Interviewer: The target is a DUF2314 domain-containing protein from Agrilactobacillus: MAYTLLNRTTLEKADHPSELQLATIDDKMTMVKLGFKAADGSLERMWVKVEAINGDQYRGKLINIPDRIEGLSEGDELNFTKDNIIAINNPQITYECKCADA

The starting nanobody is: EVQLVESGGGLVQPGGSLRLSCAASGVTGEILLTGWFRQAPGKGREFVATHNLMVTGGRTNYADSVKGRFTISRDNAGNSVYLQMNSLRAEDTAVYYCLFLIQSPVNPSKAILYWGQGTQVTVSS

Folding the sequences together gives this model.
Amino acid sequence: MAYTLLNRTTLEKADHPSELQLATIDDKMTMVKLGFKAADGSLERMWVKVEAINGDQYRGKLINIPDRIEGLSEGDELNFTKDNIIAINNPQITYECKCADA
Amino acid sequence: EVQLVESGGGLVQPGGSLRLSCAASGVTGEILLTGWFRQAPGKGREFVATHNLMVTGGRTNYADSVKGRFTISRDNAGNSVYLQMNSLRAEDTAVYYCLFLIQSPVNPSKAILYWGQGTQVTVSS
Repeated sequence: MAYTLLNRTTLEKADHPSELQLATIDDKMTMVKLGFKAADGSLERMWVKVEAINGDQYRGKLINIPDRIEGLSEGDELNFTKDNIIAINNPQITYECKCADA
Repeated sequence: EVQLVESGGGLVQPGGSLRLSCAASGVTGEILLTGWFRQAPGKGREFVATHNLMVTGGRTNYADSVKGRFTISRDNAGNSVYLQMNSLRAEDTAVYYCLFLIQSPVNPSKAILYWGQGTQVTVSS
């Protein structure tokens, strides 16, 4: 296997999206960042365009060009879970919280 | 102005059931997501369930700790969301907050997150 996906729970908190961010992932415009660990232990953090969501399983296409991971190319499809997601970007949604303060 | 009114909390024995309701008024934009989070004493607010209307075909998602016991639903004709809670356990004791993510009527590229005031659920014998 040319790579494994990191589980965000083994990473520093800066690489943890909030549960709210995770809840708002769509299969239209959302990109997610995943950690790709090569066999030699090197890590690449790359973006994946989300294309389908099926229960706990996500499928998407790699949109970066890998630097050091053989057998992985831009446009490759891959499956992942929410625990693999270390950042989220959806350019169509900017949140403003209108929280009811009691 | 959007206002959320939660109801249905209370005291219940382990193994019992409760149904939470959350009604939104003043909604002028498209509802993009509805859901429930909860906060137990001394802990942060944690995910319970969402219904994400931004995903093709809609997506219902649950925290692992509530799968099979809790069901989120909504009133298709109205702006209400519900949480049916079955087989309740002591660890479900928390303040439950509904949330709505609503597209801004003045800037459709923005969404506004609204939280309810919370309703207490206590599971104790």

Nothing here has been made or measured; all structures and binding effects are predictions.

What's the verdict on L33F, N52D and K110R, numbering sequentially along the chain?

Designer: Unfavourable, with much weaker predicted binding. In the parent sequence, our best so far, Leu33 rests on target Thr24, Asn52 hydrogen-bonds to the target backbone at Ala23 and Ile25, and Lys110 makes little contact. The variant has no reliably modelled pose, so the cause is unclear.

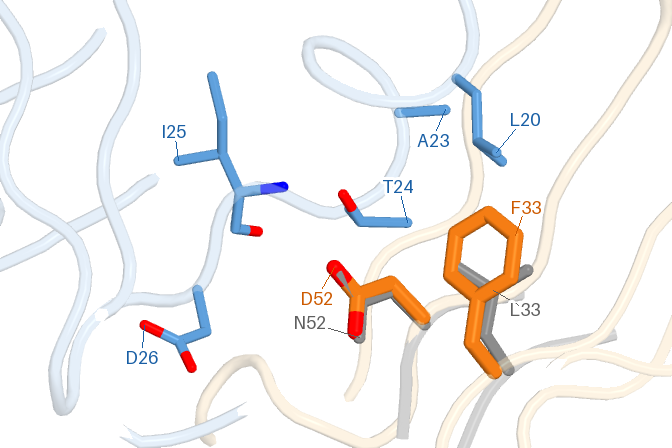
N52D and L33F near target Ala23, Thr24 and Ile25, with old side chains gray, new ones orange and target residues blue. Throughout, dashed lines are the polar contacts of just the one model drawn; the discussion ignores those that don't recur across predictions.

Interviewer: How does T56Y with L99Y and A111N compare with the parent sequence?

Designer: It probably underperforms badly. The parent's Thr56 hydrogen-bonds to target Asp27 and Lys28, Leu99 grazes target Leu20, and Ala111 pairs backbones with target Thr94. Each replacement adds bulk, but without a dependable pose, crowding is only a guess.

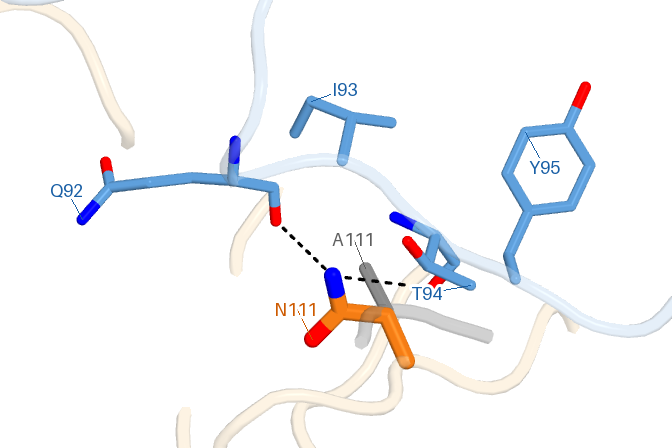
A111N beside target Gln92 through Tyr95.

Interviewer: Should I prioritize L33Y with L99K?

Designer: No, predicted binding falls sharply. The leucines near target Thr24 and Leu20 become a large ring and a charged chain. Either might fit poorly, but this variant cannot be placed with confidence.

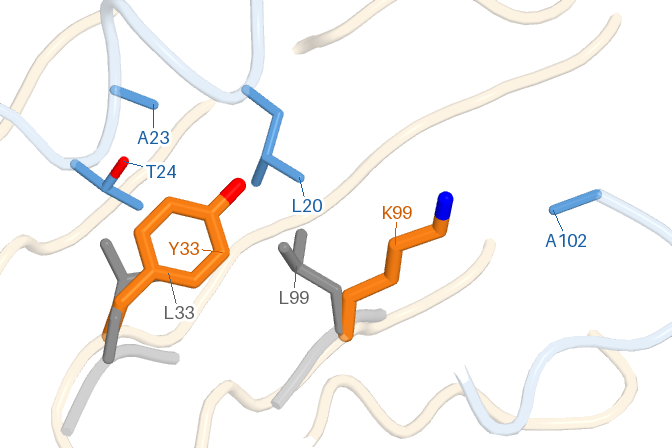
L33Y and L99K near target Leu20, Ala23 and Thr24.

Interviewer: How would you categorise M54R?

Designer: Affinity-enhancing, by prediction. This CDR2 residue leaves target Thr24, keeps its other contacts and adds a salt bridge to target Asp26, which neutral methionine cannot form. CDR3 also gains contacts with target Thr94 and Tyr95, so charge may be only part of the explanation. M54R joins the parent sequence.

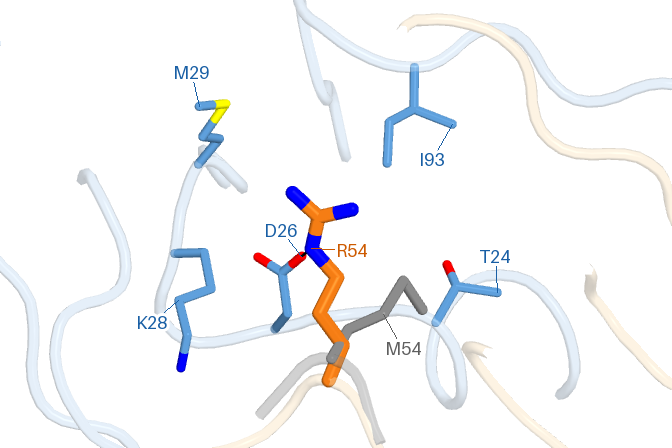
M54R near target Asp26, Lys28 and Ile93.

Interviewer: Do Q103L, K110R and A111S improve recognition of the target?

Designer: Yes, modelled recognition improves, and all three CDR3 replacements carry forward. Leu103 settles against target Gln92, and Ser111 adds a hydroxyl that bonds to the target backbone at Gln92 and Thr94. These gains may outweigh the loss of some backbone pairing and of the salt bridges to target Glu96 and Asp26, though no single replacement can take the credit.

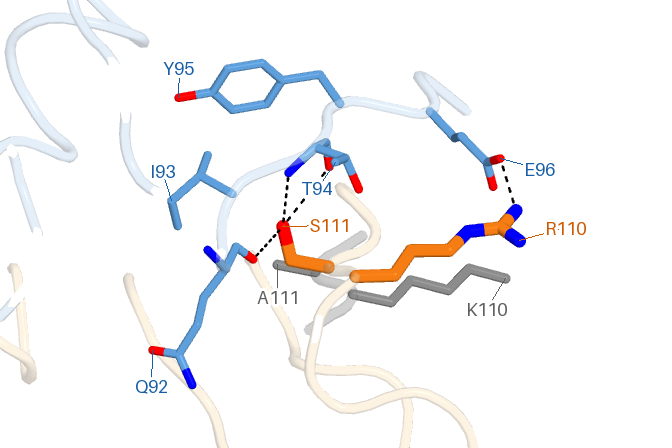
A111S and K110R beside target Gln92 through Glu96.

Interviewer: Would S111Y disrupt binding?

Designer: Yes, binding is predicted to weaken. Tyrosine loses serine's hydrogen bonds and only brushes target Ile93 and Thr94. Its hydroxyl probably lies too far out to substitute, and the return of Arg54's salt bridge doesn't compensate.

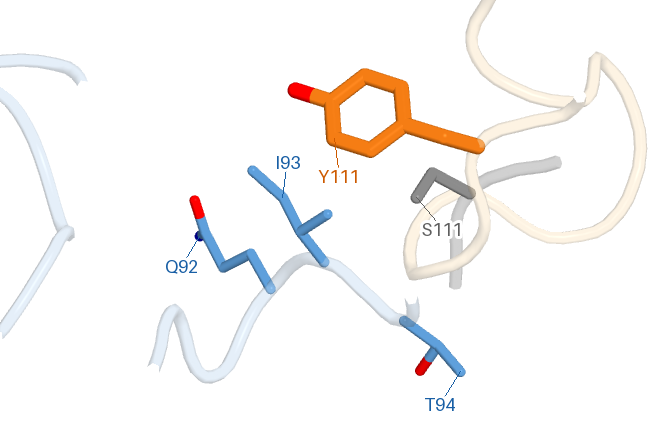
S111Y beside target Gln92, Ile93 and Thr94.

Interviewer: What's the verdict on T56H?

Designer: Strongly unfavourable for predicted binding. Threonine in CDR2 hydrogen-bonds to target Asp27 and Lys28, whereas histidine hardly meets either. This target loop seems to need a compact hydroxyl rather than just any polar group.

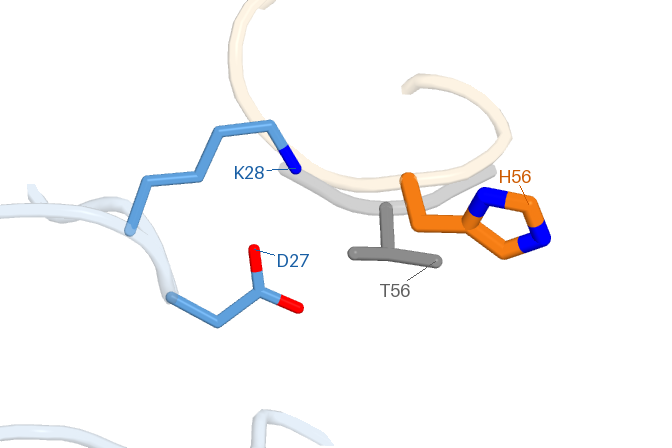
T56H beside target Asp27 and Lys28.

Interviewer: Evaluate R59K, L101I and L103Y against the parent sequence.

Designer: The variant probably underperforms. Lys59 touches target Gly55 but loses arginine's hydrogen bonds to that backbone and to target Tyr58. Ile101 gives up leucine's packing against target Ile93 and Tyr95, while Tyr103 stays on target Gln92. Either loss could matter.

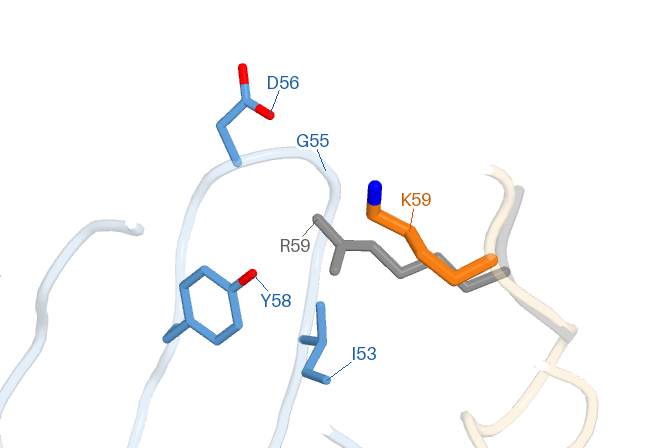
R59K near target Ile53, Gly55 and Tyr58.

Interviewer: Is S111T one to prioritize?

Designer: No, expected binding falls. Threonine keeps a hydrogen bond to target Thr94 and touches Ile93, but loses the bond to the target's Gln92 backbone. Its extra methyl may keep the hydroxyl from sitting as serine's does.

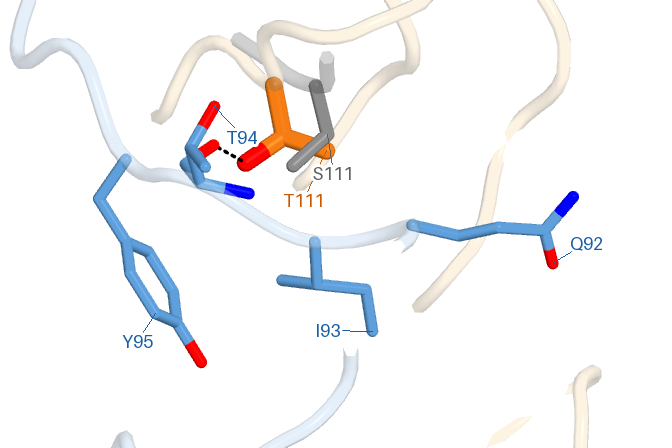
S111T beside target Gln92 through Tyr95.

Interviewer: Categorise R54T with R59K and L113R.

Designer: Strongly affinity-reducing, in the prediction. Thr54 hydrogen-bonds to target Asp26, and Arg113 trades packing on target Leu20 for a salt bridge with Glu96. However, position 54 loses its bond to target Gln92, and Lys59 again lacks arginine's hydrogen bonds. That makes R59K a suspect, although it is not isolated.

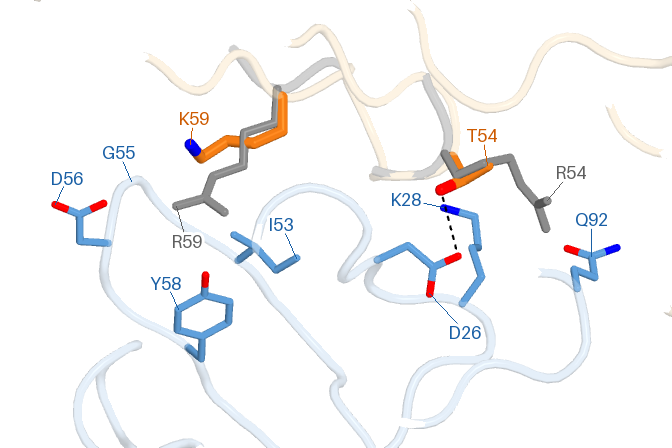
R54T and R59K near target Asp26, Ile53, Gly55 and Tyr58.

Interviewer: Does L32Y with S109F confer better recognition?

Designer: Yes, predicted recognition improves, and both enter the parent sequence. Leu32 in CDR1 scarcely reaches the target. Tyrosine lies against target Thr24, Asp26 and Ile93 and hydrogen-bonds to Asp26, Asn90 and the Thr24 backbone, so a ring with a polar tip appears to suit this mixed surface. Phe109 meets target Pro91, which serine only skims, and Arg54's salt bridge returns. Their separate contributions are unknown.

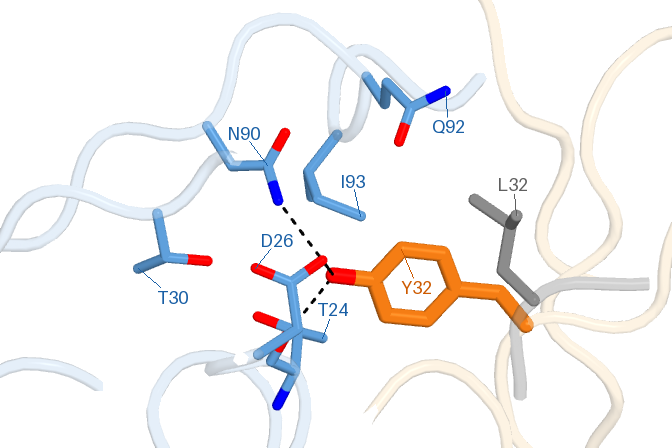
L32Y near target Thr24, Asp26, Asn90 and Ile93.

Interviewer: Would N52H with L113S disrupt binding?

Designer: Yes, computed binding weakens. His52 keeps bonds to the target backbone at Thr24 and Ile25 but misses Ala23. Ser113 loses leucine's packing on target Tyr95 and its backbone pairing with Glu96. The binder's Arg54 also lets go of target Asp26, so several losses may contribute.

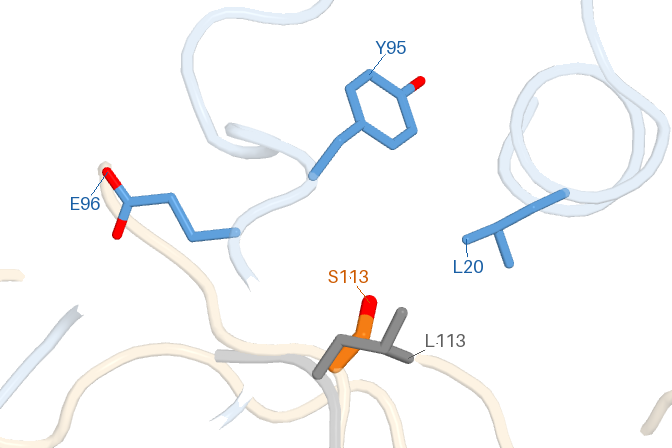
L113S near target Leu20, Tyr95 and Glu96.

Interviewer: What's the verdict on S111K?

Designer: Unfavourable, with weaker binding expected. Lysine lies along target Gln92 and Ile93 and pairs backbones with Thr94, but serine's side-chain bonds disappear. The binder's Leu103 and Pro108 also lose hold of target Gln92, suggesting that the long chain unsettles CDR3.

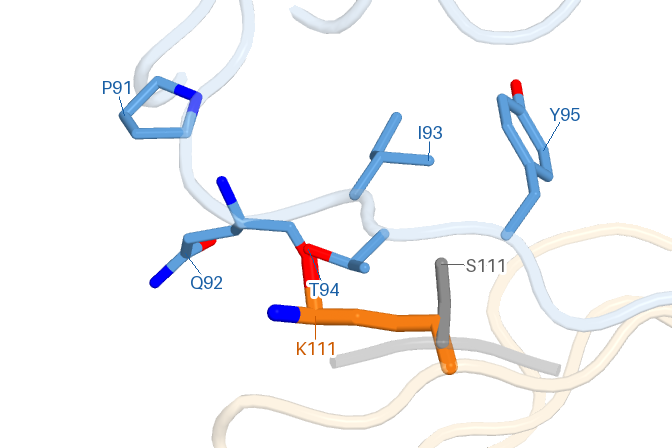
S111K beside target Pro91 through Tyr95.

Interviewer: How does S111V compare with the parent sequence?

Designer: It probably underperforms. Valine contacts target Ile93 and pairs backbones with Thr94, but has no hydroxyl, and the binder's Tyr32 loses its bond to target Asn90. Added packing here seems a poor exchange for serine's hydrogen bonds.

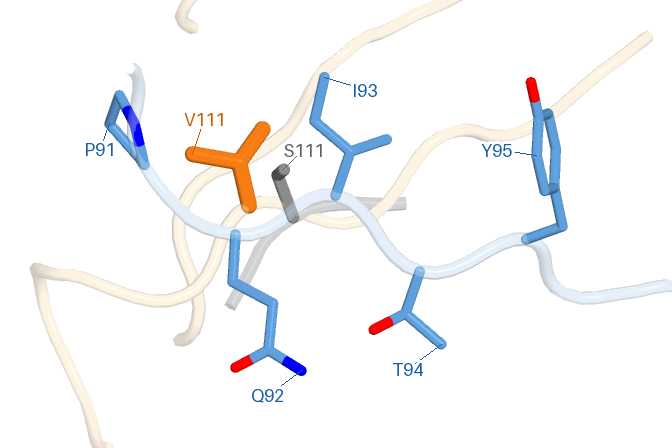
S111V beside target Pro91 through Tyr95.

Interviewer: Should I prioritize R54V with Y114F?

Designer: There's no particular reason to; predicted binding is about the same, so the parent sequence stays. Val54 still touches target Asp26 but loses arginine's salt bridge and hydrogen bonds, while Phe114 loses tyrosine's contact with target Lys98. The contacts don't explain why this costs so little.

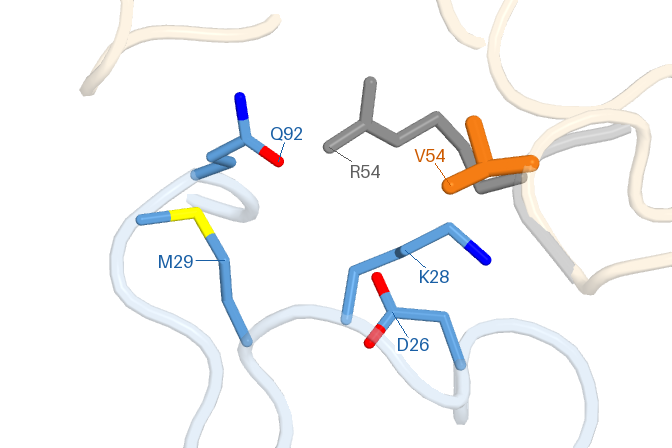
R54V near target Asp26, Lys28 and Gln92.

Interviewer: Categorise L99V with L113P and Y114F.

Designer: Markedly affinity-reducing, as modelled. None of the new residues holds a steady target contact. Leu113 pairs backbones with the target strand at Glu96 and Lys98, and proline, lacking an amide hydrogen, suits such pairing poorly. That is a plausible cause, though the other replacements may contribute.

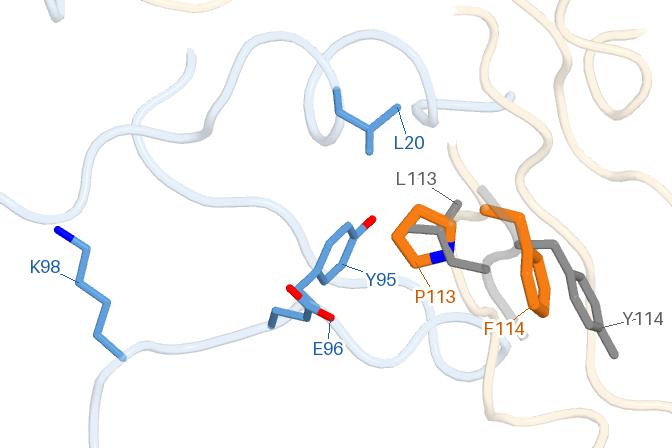
L113P and Y114F near target Tyr95, Glu96 and Lys98.

Interviewer: Do R54L and R59Y improve recognition?

Designer: No, predicted recognition is far worse. Leu54 keeps only a backbone bond to target Lys28. Tyr59 still reaches target Ile53 and Gly55 but loses arginine's packing and hydrogen bond with Tyr58. Since the Val54 variant is tolerated, I suspect position 59 more.

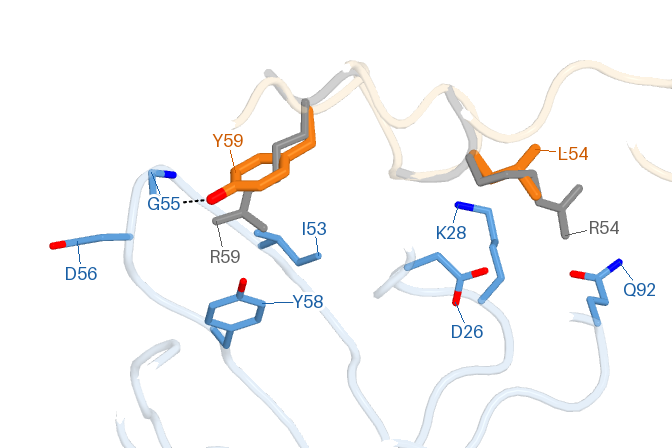
R54L and R59Y near target Asp26, Lys28, Gly55 and Tyr58.

Interviewer: Would L33I disrupt binding?

Designer: Yes, severely, according to the prediction. Isoleucine keeps contact with target Thr24 but loses Ala23, and the binder's Tyr32 and Arg54 stop packing against target Asp26. Branching nearer the backbone may fit this target helix badly, though these modest changes don't fully explain so large a drop.

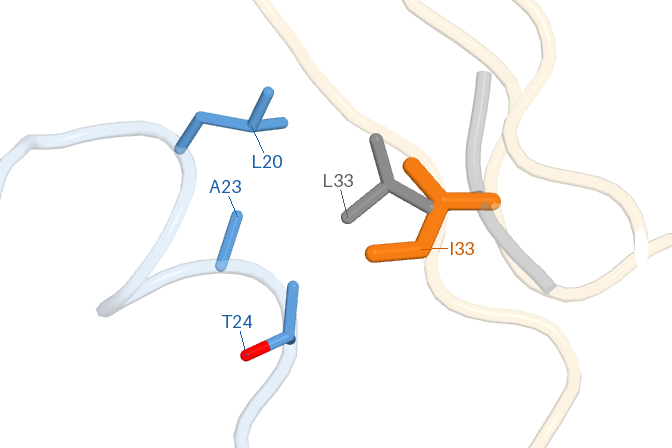
L33I near target Leu20, Ala23 and Thr24.

Interviewer: What's the verdict on L103G, F109T and S111E?

Designer: Unfavourable, with far weaker modelled binding. Gly103 and Thr109 give up packing on target Gln92 and Pro91, and Glu111 lacks serine's side-chain bonds to the target backbone. The binder's Tyr32 also loses its bonds to target Thr24 and Asp26. The blame can't be apportioned.

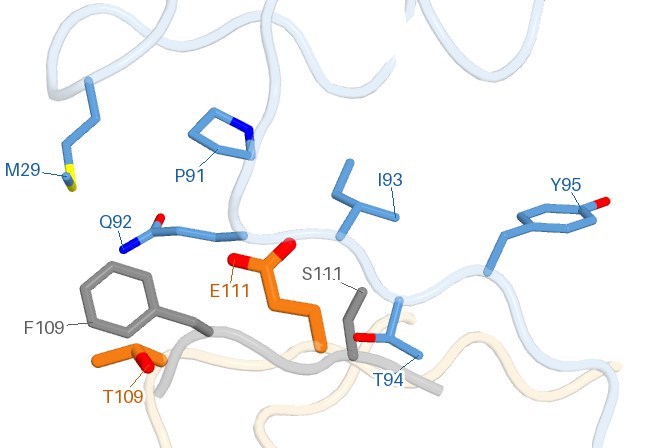
S111E and F109T near target Pro91 through Tyr95.

Interviewer: Which design is best overall?

Designer: The one carrying L32Y, M54R, Q103L, S109F, K110R and A111S. It has a confidently modelled interface and is predicted to bind far better than the starting nanobody: EVQLVESGGGLVQPGGSLRLSCAASGVTGEIYLTGWFRQAPGKGREFVATHNLRVTGGRTNYADSVKGRFTISRDNAGNSVYLQMNSLRAEDTAVYYCLFLILSPVNPFRSILYWGQGTQVTVSS

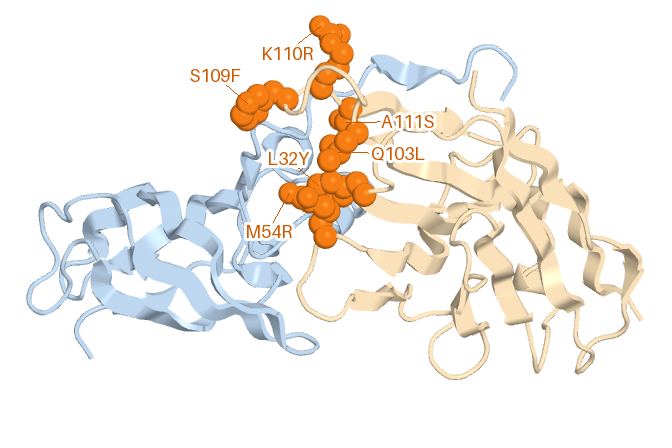
The final complex, with the target pale blue, the binder pale orange and side chains that differ from the start as orange spheres.

Interviewer: What does this target want from a binder?

Designer: The predictions favor closely fitted hydrogen bonds, many to the target's backbone, with packing around them. Along target Ala23 to Lys28, that means leucine at binder position 33 and threonine at 56, and, on evidence from combined replacements, tyrosine at 32 and asparagine at 52. Arginine beats methionine at 54, although its salt bridge appears dispensable. Arginine at 59 seems harder to replace, probably because it bonds to both target Gly55 and Tyr58.

Along target Pro91 to Lys98, the predictions favor a small serine at binder position 111 and, less certainly, hydrophobic Leu103 and Phe109, with Leu113 pairing against the target strand. They argue against larger residues at 111, rings at 56, proline at 113, and assuming that a conservative replacement such as L33I or S111T is harmless.